# Mutating a minibinder against a SnoaL-like protein

The starting design was a helical minibinder of 74 residues, set against a SnoaL-like domain-containing protein from Bacillota. Every structure and binding outcome here was computed, and none came from experiment.

Target, possibly one domain of the protein: MNFLEEKTKLHELVDTFAILADEMKLHEQAQLFTEHGILESHSADGQVFTFQGREKIEKSCTDFMNLFEIHFHNNGQAVFEIQDENHATGTAYNITVLIGENENHENIMTTNGIVYHDQYQKINGQWFISKRESNFLWTKSEKYGE

Starting binder: EDDKVERIIKIIARIIGPDNEEAVEEIRKYLDKLEESGKPDKSSIFKVLRKVFKEFNVDDDDLNFVIFVIFILI

Here is the predicted structure of the unmutated complex.
């Protein structure tokens, strides 16, 4: 097993997830999960929301992203631990900026500080996300632009 | 900006509205009434949502998602 090669693949998986979200390719993004994969979101005040399976993940992410007109997922530092030939974990940081109009046609910019705690599974030579724990550490909304 | 109730109603309408217009209107009526008594807290808002979603037989997955969005954005 080439650990450097496998960690590079995991970095690309995590970055591809963010890129597909911003391109509104949420069906393709959901395929990055295993078939019964879990997206588990934790709000800043400790509430937990779980979306299981590619279909539910695609629908929830699509509905969430459709609340905004501009989407920007910027991944930061990420570290991976390869546990065996087909299992890995990771911690990845992300700042997401989402911009959309309120009722008064004012642009509202919502910024999220997020830490992902991920579990990965390798199937037929390809890494998938088996569980993504999205920890929304803080969120801020403000008027944007002119 | 201080119109959190209107933002919440917009979110609900986007998520369930096309198939559940009567439920959205009922939620608006309850939330407008709550707002007359002061700024409603999240607990009061979620009680209204659970009640109306049950009465109009709206999907529980949609309720869970609406609550999730409110906790993330509001």
């Amino acid at each position: 097993m080439n650990f450097l090669e496998e960690k590079t693949k995991l970095h690309e998986l995590v970055d591809t997830f963010a890129i597909l979200a911003d391109e509104m390719k949420l069906h393709e993004q959901a395929q990055l999960f295993t078939e019964h994969g879990i997206l588990e979101s934790h709000s800043a005040d400790g509430q937990v929301f779980t979306f299981q399976g590619r279909e539910k993940i695609e629908k929830s992410c699509t509905d969430f992203m459709n609340l905004f007109e501009i989407h920007f997922h910027n991944n930061g530092q990420a570290v991976f631990e390869i546990q065996d030939e087909n299992h890995a974990t990771g911690t990845a940081y992300n700042i997401t900026v989402l911009i959309g109009e309120n009722e008064n046609h004012e642009n509202i910019m919502t910024t999220n500080g997020i830490v992902y705690h991920d579990q990965y599974q390798k199937i037929n030579g390809q890494w998938f996300i088996s569980k993504r724990e999205s920890n929304f550490l803080w969120t801020k909304s403000e008027k944007y632009g002119e | 900006e201080d119109d959190k109730v209107e933002r919440i109603i917009k979110i609900i309408a986007r998520i369930i509205g096309p198939d559940n217009e009567e439920a959205v209107e009922e939620i608006r009526k309850y939330l407008d009434k709550l707002e007359e008594s002061g700024k409603p807290d999240k607990s009061s808002i979620f009680k209204v949502l659970r009640k109306v979603f049950k009465e109009f037989n709206v999907d529980d997955d949609d309720l869970n998602f609406v609550i999730f969005v409110i906790f993330i954005l509001i």

Helix 4 made most of the interface. Its Phe65, Ile67, Phe68, Val69, Phe71, Ile72 and Leu73 covered a largely hydrophobic target surface that included Phe49, Phe51, Phe64, Leu67, Phe68 and Phe136. Binder Asp61 formed a salt bridge with target Lys56. On helix 1, binder Arg14 hydrogen-bonded to the backbone of target Asn66, while binder Glu6 and the nearby loop residue Asp3 lay close to target Glu103.

1. The first candidate changed Asp62 to Ser, and predicted binding stayed about the same. The aspartate on helix 4 had only grazed target Lys59, and the serine made no lasting contact. The starting design remained the running best.

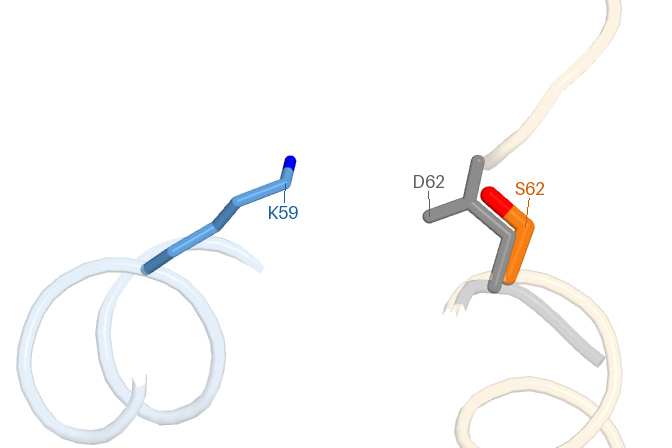
Binder Asp62 to Ser beside target Lys59, with the old side chain gray, the new one orange and the target blue. In every panel, a dashed line is a polar contact in that particular model; the text goes by what most predictions agree on, which may be fewer bonds.

2. Glu6 to Tyr left the modelled interface about as good as before. Tyrosine replaced the like-charge pairing with target Glu103 by a hydrogen bond and still rested against that residue. The more compatible chemistry brought no clear benefit, and the mutation was not kept.

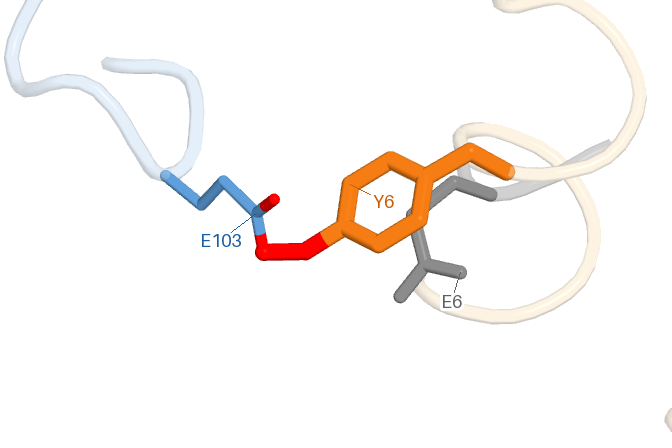
Binder Glu6 to Tyr next to target Glu103.

3. Pro40 to Leu made no appreciable difference to predicted binding and was set aside. Neither residue at this loop position held a contact with the target, although binder Arg14 gained a hydrogen bond to the backbone of target Leu67.

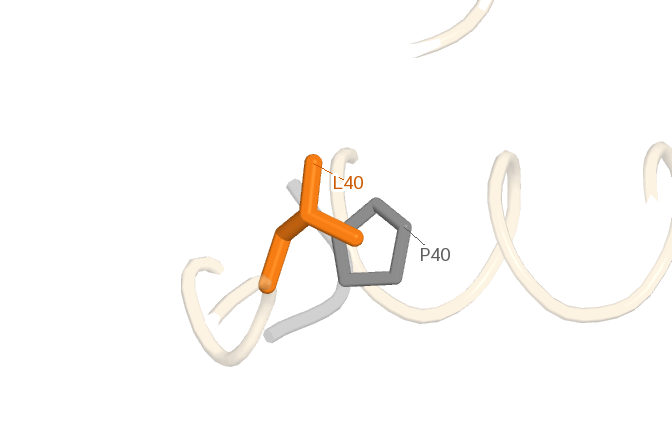
Binder Pro40 to Leu, with no target residue near enough to draw.

4. With Asp3 to Ser, predicted binding was essentially unchanged. Serine removed a negative charge near target Glu103 and made no steady contact itself. Binder Arg14 gained the backbone hydrogen bond to target Leu67, but binder Asp61 and Phe65 lost their respective contacts with target Lys56 and Phe51. The running best stood.

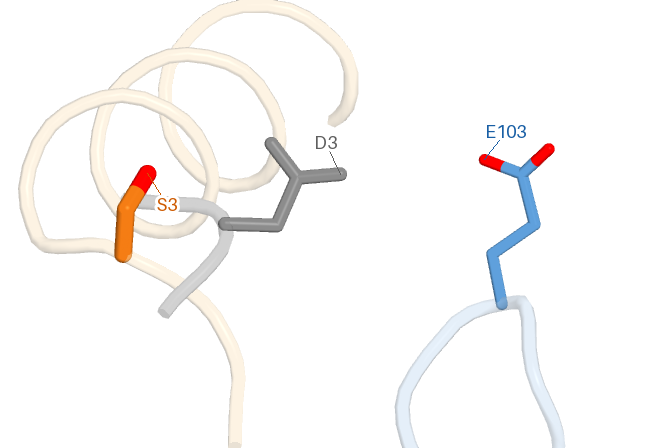
Binder Asp3 to Ser near target Glu103.

5. The Leu73 to Arg candidate was predicted to bind worse and was dropped. Leucine had nestled against target Phe64 and Phe68, where a charged group was probably costly to bury. The mutant could not be placed reliably, so its contacts were unknown.

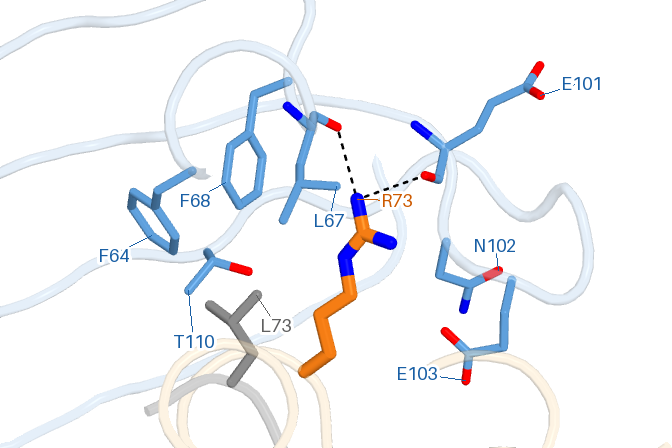
Binder Leu73 to Arg among target residues including Phe64, Leu67, Phe68 and Glu101.

6. On changing Phe65 to Tyr, the modelled interface deteriorated sharply. Phenylalanine had lain against target Phe51, Ser60, Asp63 and Phe64. There may have been no room for a hydroxyl at the ring's tip, but the mutant's position was too uncertain to show this. It was discarded.

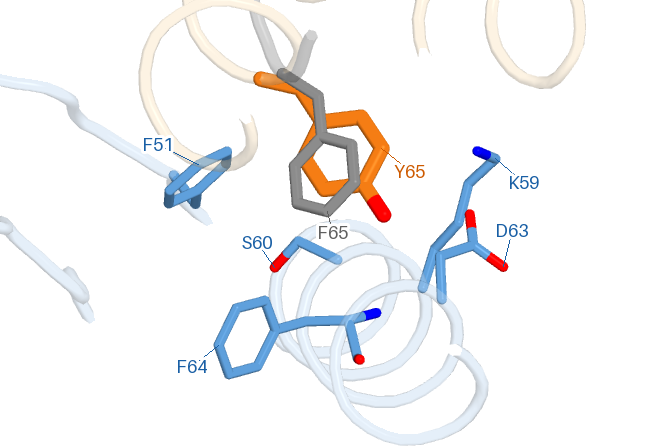
Binder Phe65 to Tyr with target Phe51, Lys59, Ser60, Asp63 and Phe64.

7. Ile72 to Ser worsened predicted binding and was not kept. Isoleucine had fitted against target Ser43, Phe64 and Phe136. No dependable arrangement emerged for the mutant, whose small polar side chain would presumably have left those rings poorly covered.

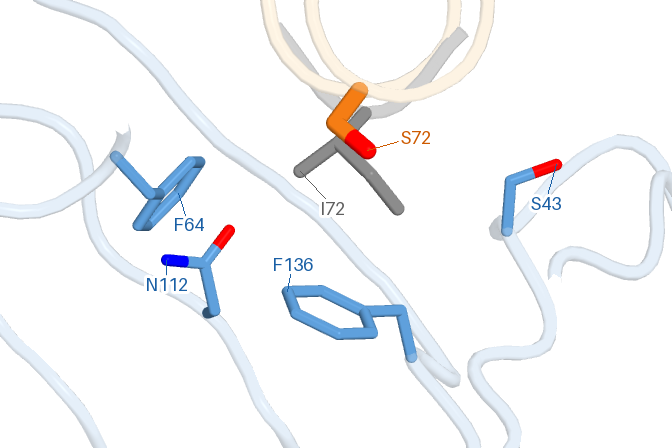
Binder Ile72 to Ser facing target Ser43, Phe64, Asn112 and Phe136.

8. This candidate combined Phe65 to Leu with Ile72 to Phe, and the modelled interface deteriorated. Binder Leu65 retained target Phe51, Ser60 and Asp63 but lost Phe64. Binder Phe72 gave up target Ser43, kept Phe64 and Phe136, and reached Phe68, Leu98, Thr110 and Asn112. Gains elsewhere included a salt bridge from binder Asp62 to target Lys59. However, binder Phe68 lost target Phe51, and binder Leu73 lost target Phe64, suggesting that the new contacts came at the expense of neighbouring packing. Neither mutation was carried forward.

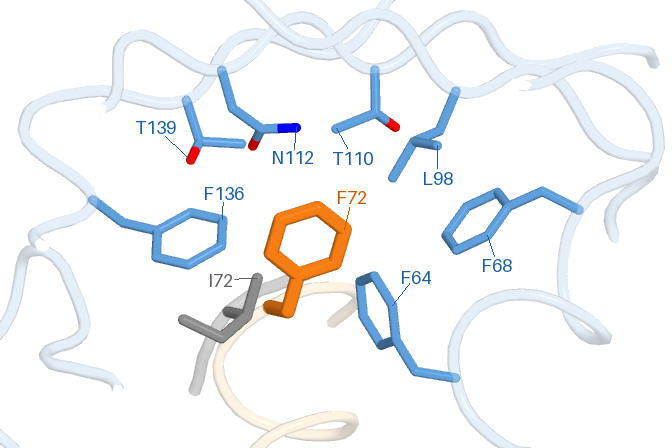
Binder Ile72 to Phe amid target residues including Phe64, Phe68, Leu98 and Phe136.

9. Ile72 to Phe alone was predicted to bind worse, so it was unfavorable even with position 65 untouched. The ring may have been too bulky for isoleucine's place beside target Ser43, Phe64 and Phe136, though there was no trustworthy pose to confirm it. The starting design stayed the running best.

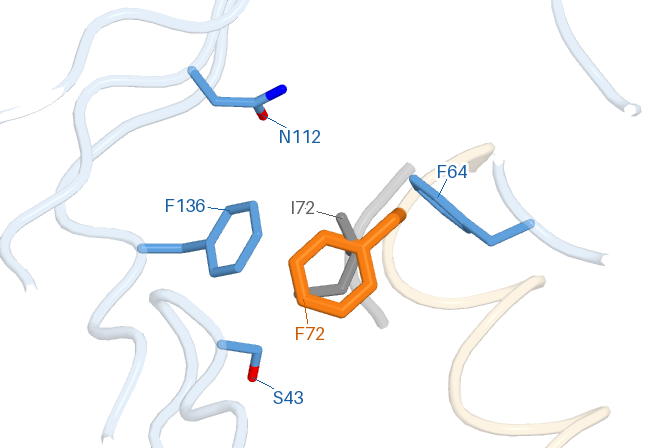
Binder Ile72 to Phe with target Ser43, Phe64, Asn112 and Phe136.

10. Leu73 to His gave far worse predicted binding and was rejected. The mutant's placement was unresolved. Since both histidine and arginine fell short of leucine, target Phe64 and Phe68 appeared to prefer a nonpolar partner.

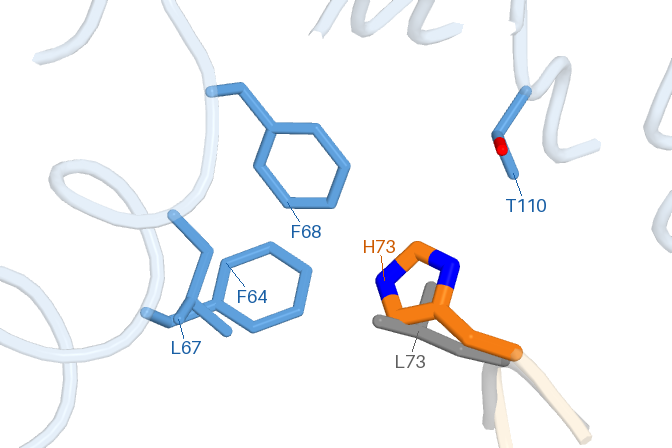
Binder Leu73 to His beside target Phe64, Leu67, Phe68 and Thr110.

11. When Phe71 to Leu was paired with Ile72 to Asn, the modelled interface deteriorated, and both were dropped. Binder Phe71 had touched target Asp45, Gln47 and Phe49, but the new contacts could not be assigned with confidence. An amide against target Phe64 and Phe136 was a plausible liability at position 72, although neither mutation was tested alone.

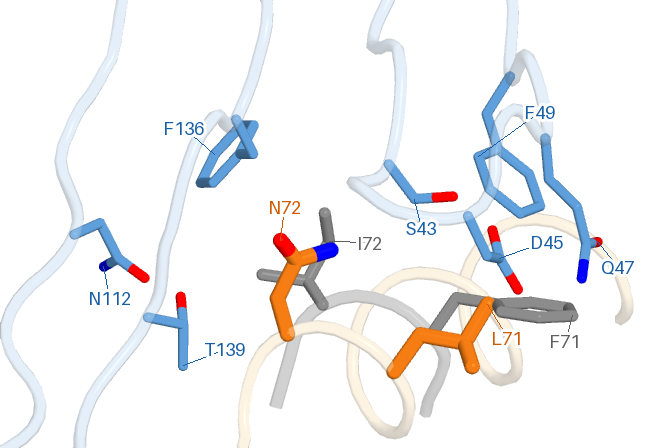
Binder Phe71 to Leu and Ile72 to Asn near target residues including Asp45, Gln47, Phe49 and Phe136.

12. The candidate carrying Phe56 to Tyr and Phe71 to Ser was predicted to bind better and became the running best. Position 56, on helix 3, had no stable target contact before or after. Binder Ser71 lost the ring's contact with target Asp45, stayed against Phe49 and hydrogen-bonded to Gln47. Binder Arg14 also gained a hydrogen bond to the backbone of target Leu67. Serine may have suited this partly polar edge, but the gain could not be assigned to either mutation.

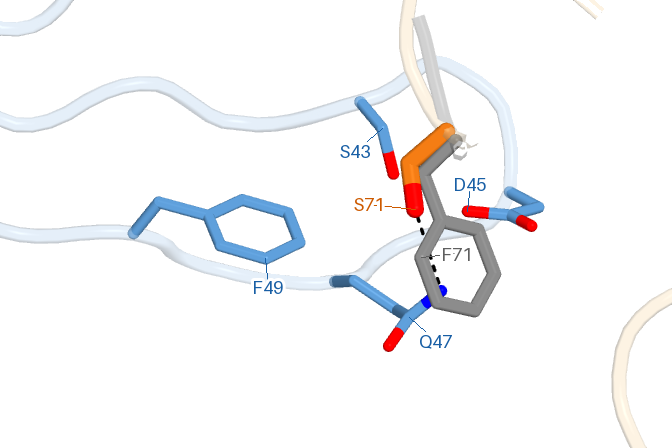
Binder Phe71 to Ser with target Ser43, Asp45, Gln47 and Phe49.

13. With Ile67 to Met, the modelled interface improved, giving a new running best. Both side chains leaned on target Phe49, so the contact changes lay elsewhere. Binder Phe46 met target Gln47, and binder Asn64 hydrogen-bonded to the backbone of target Thr50. Meanwhile, binder Phe65 lost target Phe51, and binder Ser71 lost its hydrogen bond to target Gln47. The flexible, unbranched methionine may have let the helices settle differently.

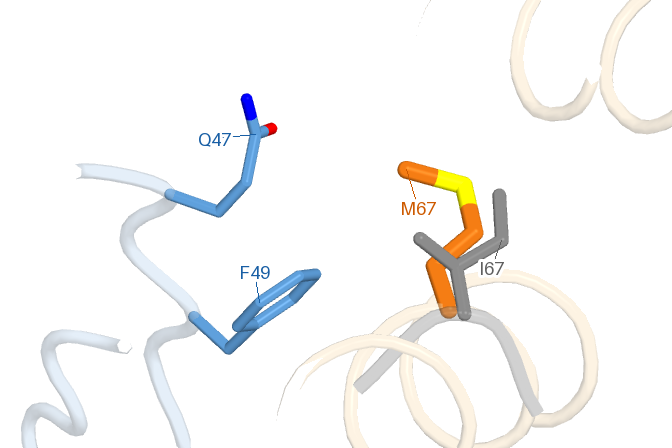
Binder Ile67 to Met beside target Gln47 and Phe49.

14. Met67 to Gln left predicted binding about level, and methionine was retained. Glutamine still lay against target Phe49, although binder Phe46 lost touch with target Gln47. This suggested that a long, flexible side chain mattered more here than strict hydrophobicity.

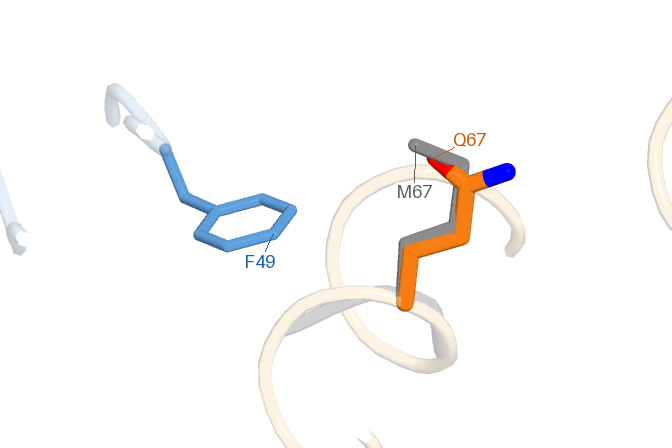
Binder Met67 to Gln against target Phe49.

15. Phe46 to Asn together with Asn64 to Gln was predicted to bind far worse. On helix 3, binder residue 46 exchanged its packing against target Gln47 for a hydrogen bond. Binder Gln64 lost the backbone hydrogen bond to target Thr50 and only brushed Phe49, while binder Ile72 parted from target Ser43. Either mutation could have been responsible, and both were discarded.

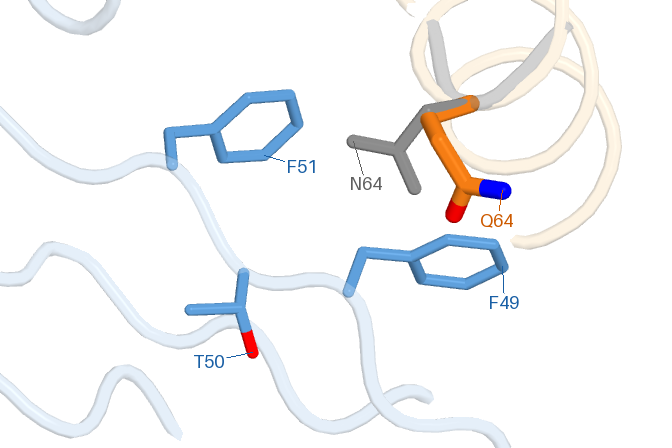
Binder Asn64 to Gln near target Phe49, Thr50 and Phe51.

16. The modelled interface deteriorated with Ile72 to Leu, so isoleucine stayed. Leucine kept the contacts with target Ser43 and Phe136 and added Phe64, which did not explain the decline. The site may have been sensitive to where the side chain branched.

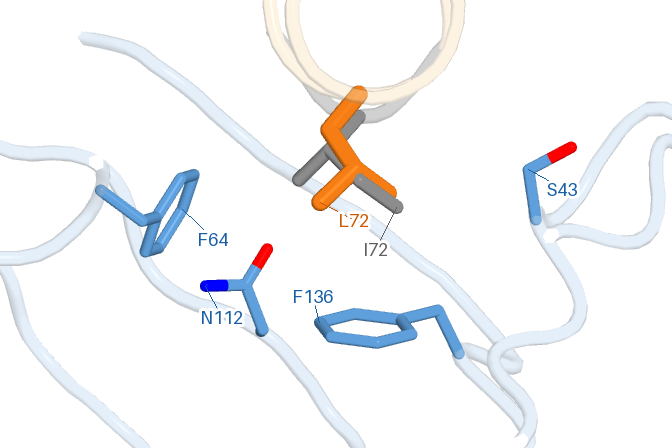
Binder Ile72 to Leu among target Ser43, Phe64, Asn112 and Phe136.

17. Phe65 to Ser improved predicted binding and was carried forward. The ring had rested on target Ser60, Asp63 and Phe64, whereas serine touched only Asp63 and hydrogen-bonded to it. Binder Ile15, Lys42 and Phe46 gained contacts with target Asp63, Asp45 and Phe49, respectively, while binder Asn64 lost its bond to target Thr50. A short side chain may have allowed closer seating and offered the carboxylate a hydroxyl without tyrosine's bulk, though tyrosine had been tried in the starting design.

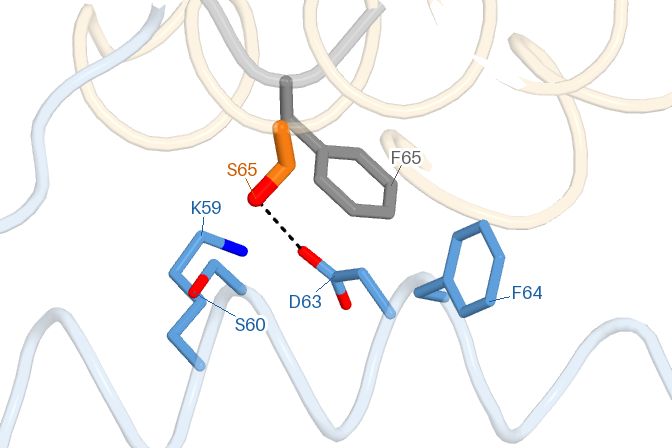
Binder Phe65 to Ser with target Lys59, Ser60, Asp63 and Phe64.

Candidate 17 was the best overall, combining Phe56 to Tyr, Phe65 to Ser, Ile67 to Met and Phe71 to Ser. It was predicted to bind far better than the start, with a confidently modelled interface.

Final binder: EDDKVERIIKIIARIIGPDNEEAVEEIRKYLDKLEESGKPDKSSIFKVLRKVFKEYNVDDDDLNSVMFVISILI

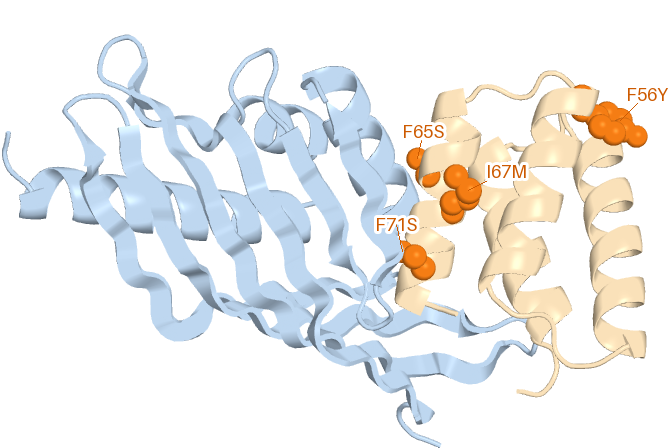
The final complex, with the target pale blue, the binder pale orange and the side chains that differ from the start as orange spheres.

For this target, the predictions favored a hydrophobic core on helix 4. Binder Ile72, against target Phe64 and Phe136, and binder Leu73, against target Phe64 and Phe68, outperformed every replacement tried. Binder Phe68 and Val69 completed the core but were never varied.

Around that core, the predictions favored a small hydrogen-bonding residue at binder position 65, facing target Asp63, and a long, flexible one at 67, on target Phe49. Binder Ser71 was supported only together with Tyr56. The final rim included salt bridges from binder Lys42, Asp61 and Asp62 to target Asp45, Lys56 and Lys59, respectively, while removing single like charges near target Glu103 offered no clear gain. The binder changes to avoid, by these predictions, were charged or polar residues at 73, smaller, bulkier or differently branched ones at 72, tyrosine at 65, and the pairing of Asn46 with Gln64.